Side-chain replacements in an antibody Fv designed against a nuclear transport factor 2 family protein

The target is a bacterial nuclear transport factor 2 family protein.

Target sequence: MKKGYWFAALCLSANIVWASPAAVGKQVERLTEAMVQADAATLKSVTHSQLDYGHSSGRVETQQEFIEGLTSGASDFVKIDLQEQKITVSDDVAVVRHNLIAETNDSGKPGNVKIGVLLVWQQVDGEWKLLARQAYKI

Starting Fv, numbered sequentially along each chain: VH: QVQLQESGPGLVAPSQSLSITCTVSGFSLTKNYVNWVRQPPGKGLEWLGMILSDGTTLYNSALKSRLSISKDNSKSQVFLKMNSLHTDDTARYYCARDYKMAMKYWGQGTTLTVSS VL: DIVLTQSPASLSASVGETVTITCRASGNVFHLLAWYQQKQGKSPQLLVYSASRLVDGVPSRFSGSGSGTQYSLKINSLQPEDFGSYYCQHGFDEQRTFGGGTKLEIK

All structures and binding effects described here are computed with a model, not measured.

The first round tests light-chain His31Thr in CDR-L1, where the histidine rests against target Ser72. The replacement is predicted to weaken binding greatly and is not kept. The model cannot place the variant reliably on the target, so no new contacts can be assigned. A short, branched threonine may be unable to cover the surface that the imidazole ring reaches.

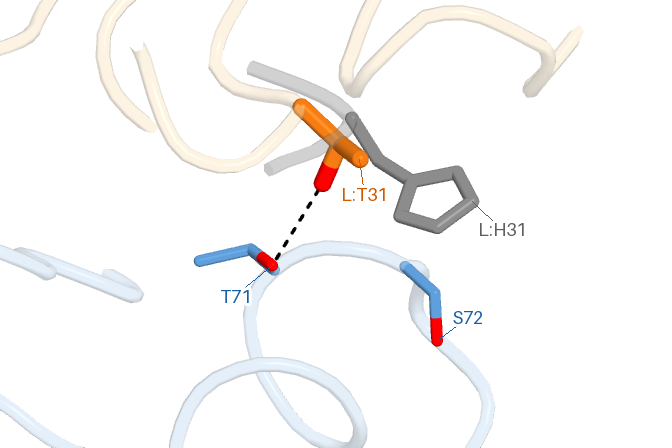
Light-chain His31Thr is shown with the old side chain in gray, the new one in orange, and target Thr71 and Ser72 in blue. The close-ups each come from a single predicted structure, whose polar contacts are dashed; the text follows the consensus of the predictions, so the two can differ.

In round two, light-chain His31Gly replaces the same histidine beside target Ser72. This variant is much less likely to bind than the starting design, by the model, and its position on the target is again uncertain. Since removing the side chain fares poorly too, loss of the histidine is a likelier explanation than a clash peculiar to threonine, although glycine may also loosen the loop.

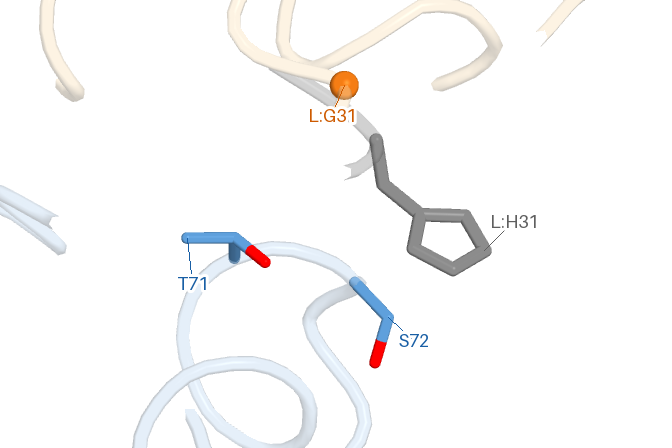
Light-chain His31Gly is shown beside target Thr71 and Ser72.

Round three makes light-chain Asp93Tyr in CDR-L3, at an aspartate that only grazes target Ala41. The calculation strongly disfavors it relative to the start. No dependable bound structure emerges, and the faint original contact does not explain so large an effect. There may be too little room for a ring, or the aspartate may help shape its loop.

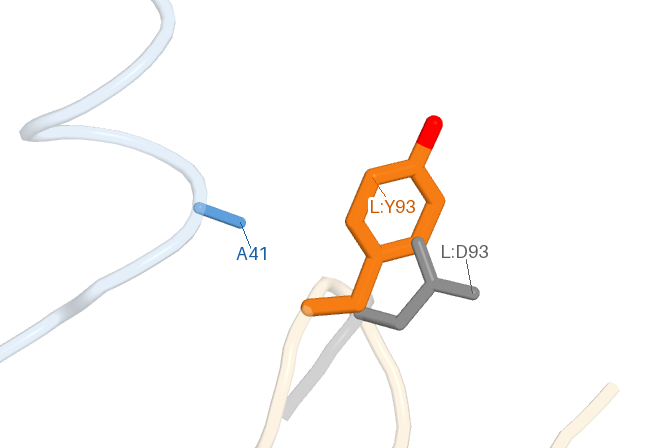
Light-chain Asp93Tyr is shown near target Ala41, with the variant laid onto the earlier design's pose.

Round four combines heavy-chain Tyr33Asn with light-chain His31Gln. The tyrosine, in CDR-H1, lies against target Gln37 and hydrogen-bonds to target Asp39, while the histidine contacts target Ser72. The predicted effect is strongly negative, leaving the starting Fv as the best design so far. The variant has no well-defined binding mode. Both amides can form hydrogen bonds but lack the broad face of a ring, which may matter at either site, and their effects cannot be separated.

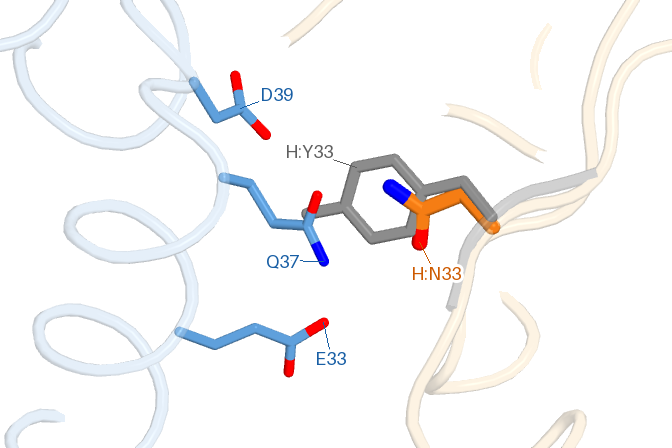
Heavy-chain Tyr33Asn is superimposed on the earlier design's pose, with target Glu33, Gln37 and Asp39.

Round five pairs light-chain Phe30Ile and Leu32Phe in CDR-L1. Phe30 leans on target Glu68 and hydrogen-bonds through its backbone to target Thr71, which Leu32 also touches. Together the replacements are expected to reduce affinity sharply, and the pair is dropped. The modelled complex is too uncertain to yield contacts. Branching near the backbone at position 30 or added bulk at position 32 could each disturb the loop's fit.

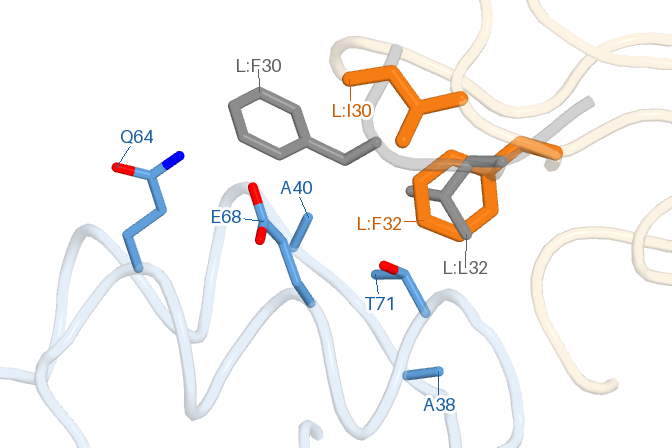
Light-chain Phe30Ile and Leu32Phe are shown with target Ala38, Ala40, Gln64, Glu68 and Thr71.

In round six, light-chain Phe30Leu changes only the residue that contacts target Glu68 and Thr71. It is predicted to strengthen binding greatly, and the variant becomes the best design so far. Leucine keeps both the packing against Glu68 and the backbone hydrogen bond to Thr71. Elsewhere, heavy-chain Tyr33 now also presses against target Asp39, and light-chain Arg53 gains a hydrogen bond to the backbone of target Gly73 and a contact with target Ser107. The smaller side chain plausibly lets the whole Fv settle more closely.

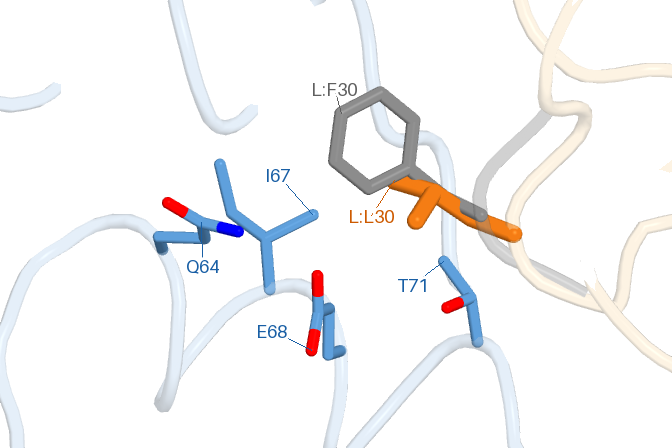
Light-chain Phe30Leu is shown with target Gln64, Ile67, Glu68 and Thr71.

Round seven tests light-chain Leu30Tyr, exchanging the leucine that now meets target Glu68 and Thr71. Predicted affinity falls steeply, so leucine stays. Tyrosine makes the same local contacts, but those just gained by heavy-chain Tyr33 and light-chain Arg53 disappear. Both aromatic residues thus trail leucine, which suggests that a ring here holds other parts of the Fv away from their best fit.

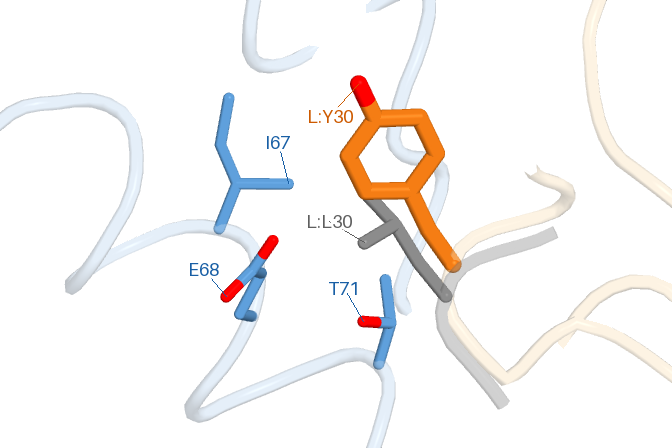
Light-chain Leu30Tyr is shown with target Ile67, Glu68 and Thr71.

Round eight introduces heavy-chain Tyr33Glu, where the tyrosine lies across target Gln37 and Asp39 and hydrogen-bonds to the latter. By the model, this variant is far less likely to bind than the best design so far. It cannot be positioned with confidence. The likely costs are the loss of the ring and the placement of a negative charge near target Asp39 and Glu33.

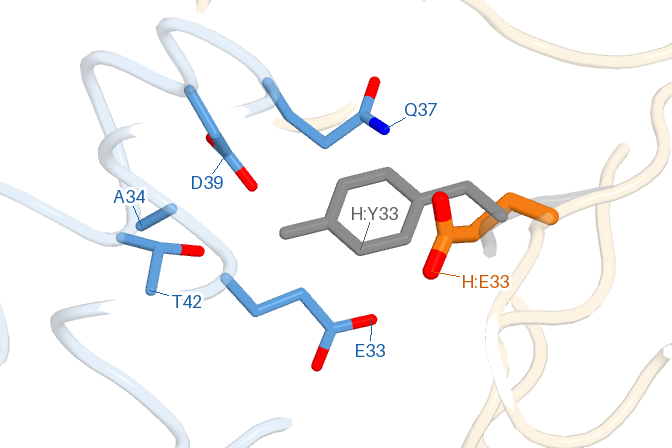
Heavy-chain Tyr33Glu is shown with target Glu33, Ala34, Gln37, Asp39 and Thr42.

In round nine, heavy-chain Tyr33Thr puts a small, neutral residue in place of the same ring over target Gln37 and Asp39. It is heavily disfavored by the calculation and is set aside. Once more the bound arrangement is unresolved. Charge repulsion cannot account for this result, which points to a need for the tyrosine's reach and packing surface.

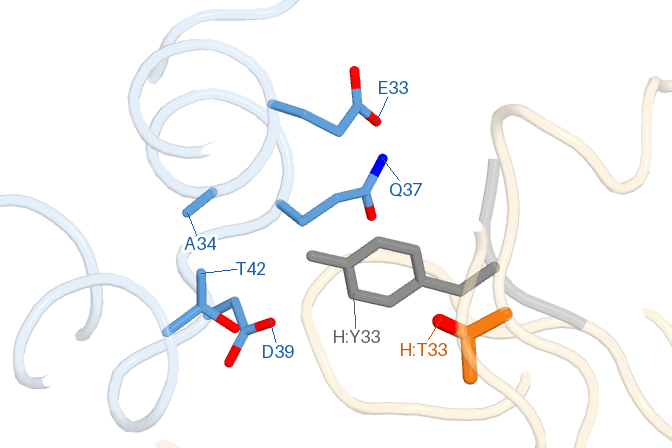
Heavy-chain Tyr33Thr is shown with target Glu33, Ala34, Gln37, Asp39 and Thr42.

Round ten makes heavy-chain Asp98Ser in CDR-H3, where the aspartate has only marginal contact with target Gln37. The replacement is expected to enhance affinity and is carried forward with light-chain Leu30. Serine is just as peripheral to Gln37, and light-chain Arg53 loses its contacts with target Gly73 and Ser107, so the contacts do not explain the gain. One possibility is that removing a negative charge suits a target patch that is already acidic.

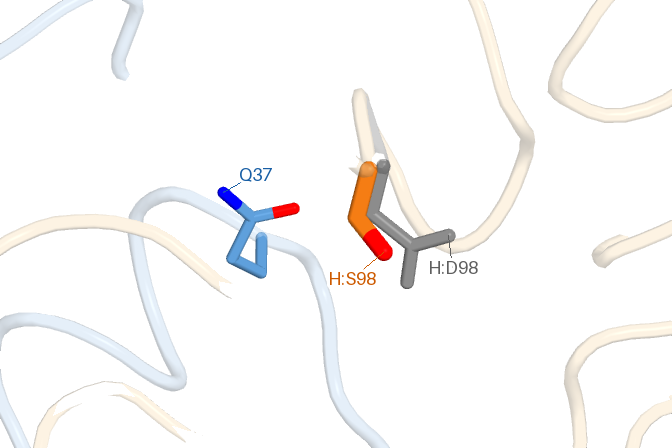
Heavy-chain Asp98Ser is shown next to target Gln37.

Round eleven tries heavy-chain Tyr33Ser in this new background, where the tyrosine still covers target Gln37 and Asp39 and hydrogen-bonds to Asp39. The predicted effect is large and negative, and tyrosine is retained. Serine makes no consistent contact with the target. Heavy-chain Lys100 gains packing against target Gln37, but a salt bridge between heavy-chain Asp54 and target Arg30 is lost. As with threonine, a hydroxyl close to the backbone appears unable to stand in for one at the tip of a ring.

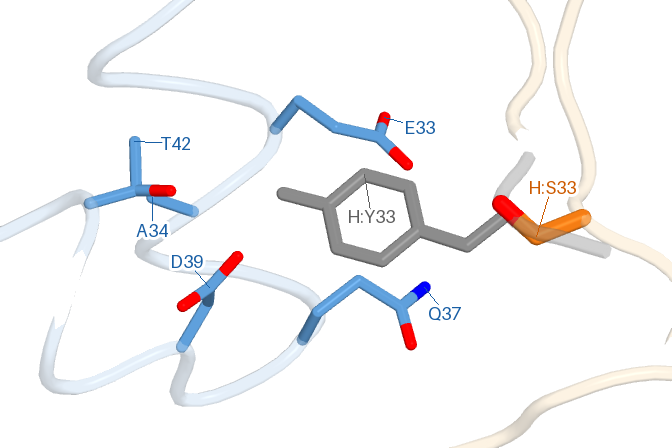
Heavy-chain Tyr33Ser is shown with target Glu33, Ala34, Gln37, Asp39 and Thr42.

Round twelve combines light-chain Leu32Phe and Arg96Asn. The leucine sits against target Thr71, and the arginine, in CDR-L3, just brushes target Asp39. The pair is predicted to weaken binding substantially and is not adopted. Phe32 contacts target Ala38 and Ala40 as well as Thr71, Asn96 has no stable partner on the target, and heavy-chain Tyr33 picks up a contact with target Glu33. These added contacts do not account for the decline. Phe32 also appears in the disfavored pair of round five, so its bulk is a reasonable suspect, but neither round isolates it.

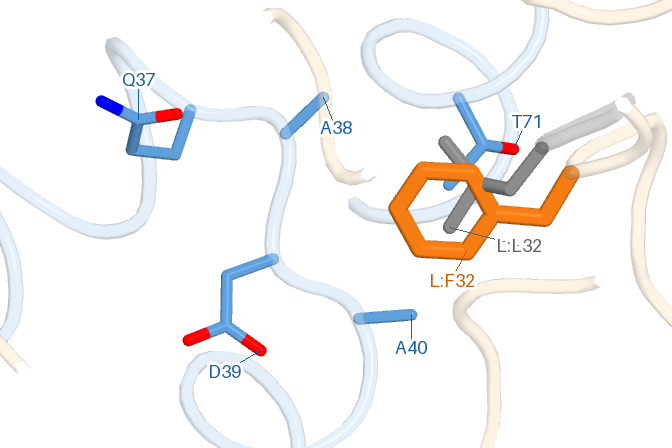
Light-chain Leu32Phe is shown with target Gln37, Ala38, Asp39, Ala40 and Thr71.

Round thirteen joins heavy-chain Leu58Arg in CDR-H2 with heavy-chain Met101Gln in CDR-H3. The leucine has no persistent target contact, whereas the methionine lies against target Gln37 and Asp39 and shares a backbone-to-backbone hydrogen bond with Gln37. The calculation favors the combination, which becomes the best design so far.

Arg58 forms a salt bridge with target Asp39 and a hydrogen bond to target Thr42. Gln101 hydrogen-bonds to the backbone of target Gln37 and stays in contact with Asp39. Heavy-chain Lys31 gains a backbone hydrogen bond to target Gln37 as heavy-chain Lys100 loses one, and light-chain His31 extends its packing to target Glu68. The new charge pair is an appealing explanation, but glutamine may also suit this polar surface better than methionine, so the credit belongs to the two together.

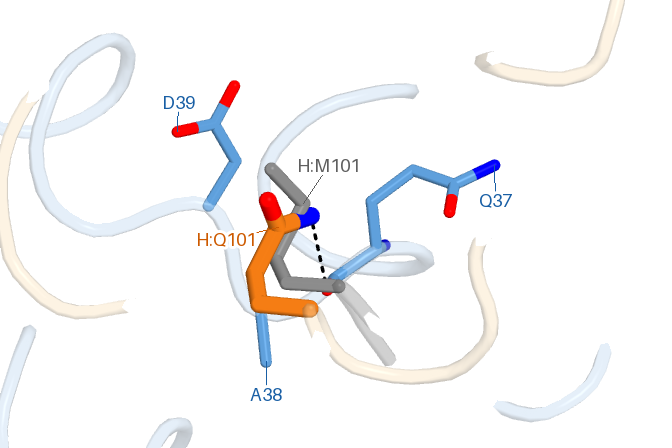
Heavy-chain Met101Gln is shown with target Gln37, Ala38 and Asp39.

Round fourteen tests light-chain Arg96Pro, at the arginine that lightly touches target Asp39. Predicted binding is essentially unchanged, and the replacement is not kept. Proline makes no lasting target contact, heavy-chain Gln101 gains packing against target Ala38, and light-chain Phe92 loses its contact with target Ala40. The arginine seems to contribute little here. That adds to the suspicion of Phe32 in round twelve, although both the background and the residue placed at position 96 differ.

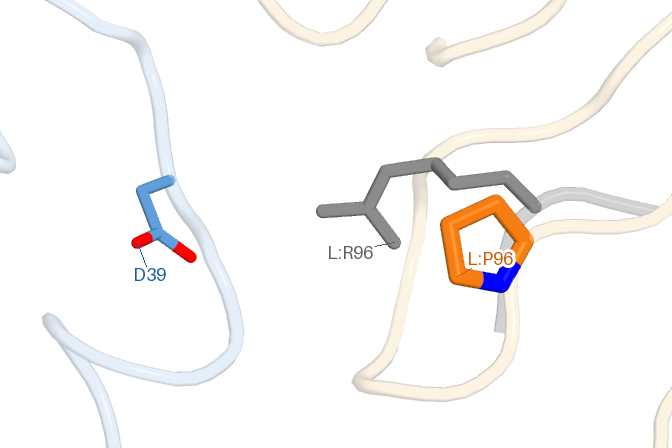
Light-chain Arg96Pro is shown near target Asp39.

The best design overall is that of round thirteen, carrying light-chain Phe30Leu and heavy-chain Asp98Ser, Leu58Arg and Met101Gln. It is predicted to bind far more strongly than the start, and its interface is modelled with confidence.

Final sequence: VH: QVQLQESGPGLVAPSQSLSITCTVSGFSLTKNYVNWVRQPPGKGLEWLGMILSDGTTRYNSALKSRLSISKDNSKSQVFLKMNSLHTDDTARYYCARSYKQAMKYWGQGTTLTVSS VL: DIVLTQSPASLSASVGETVTITCRASGNVLHLLAWYQQKQGKSPQLLVYSASRLVDGVPSRFSGSGSGTQYSLKINSLQPEDFGSYYCQHGFDEQRTFGGGTKLEIK

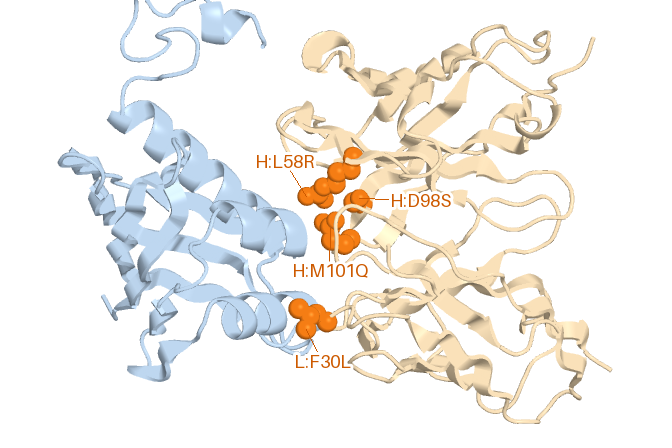
The final complex is shown with the target in pale blue, the binder in pale orange, and the side chains that differ from the start as orange spheres.

The predictions favor a binder that meets this acidic surface with neutral or positive side chains of well-matched size. Around target Gln37 and Asp39, they call for tyrosine at heavy-chain position 33, where it supplies both ring packing and a hydrogen bond. They also prefer a small, neutral serine to aspartate at heavy-chain position 98 and, as a pair, arginine and glutamine at heavy-chain positions 58 and 101. Heavy-chain Lys100 and light-chain Arg53 form salt bridges with target Asp76, and heavy-chain Asp54 pairs with a basic residue, target Arg30, although no round tests these positions.

Along target Glu68, Thr71 and Ser72, the predictions favor leucine at light-chain position 30 and histidine at position 31, with weaker evidence for keeping leucine at position 32. The choices to avoid are short or acidic residues at heavy-chain position 33, threonine or glycine at light-chain position 31, aromatic rings at light-chain position 30, tyrosine at light-chain position 93, and probably phenylalanine at light-chain position 32.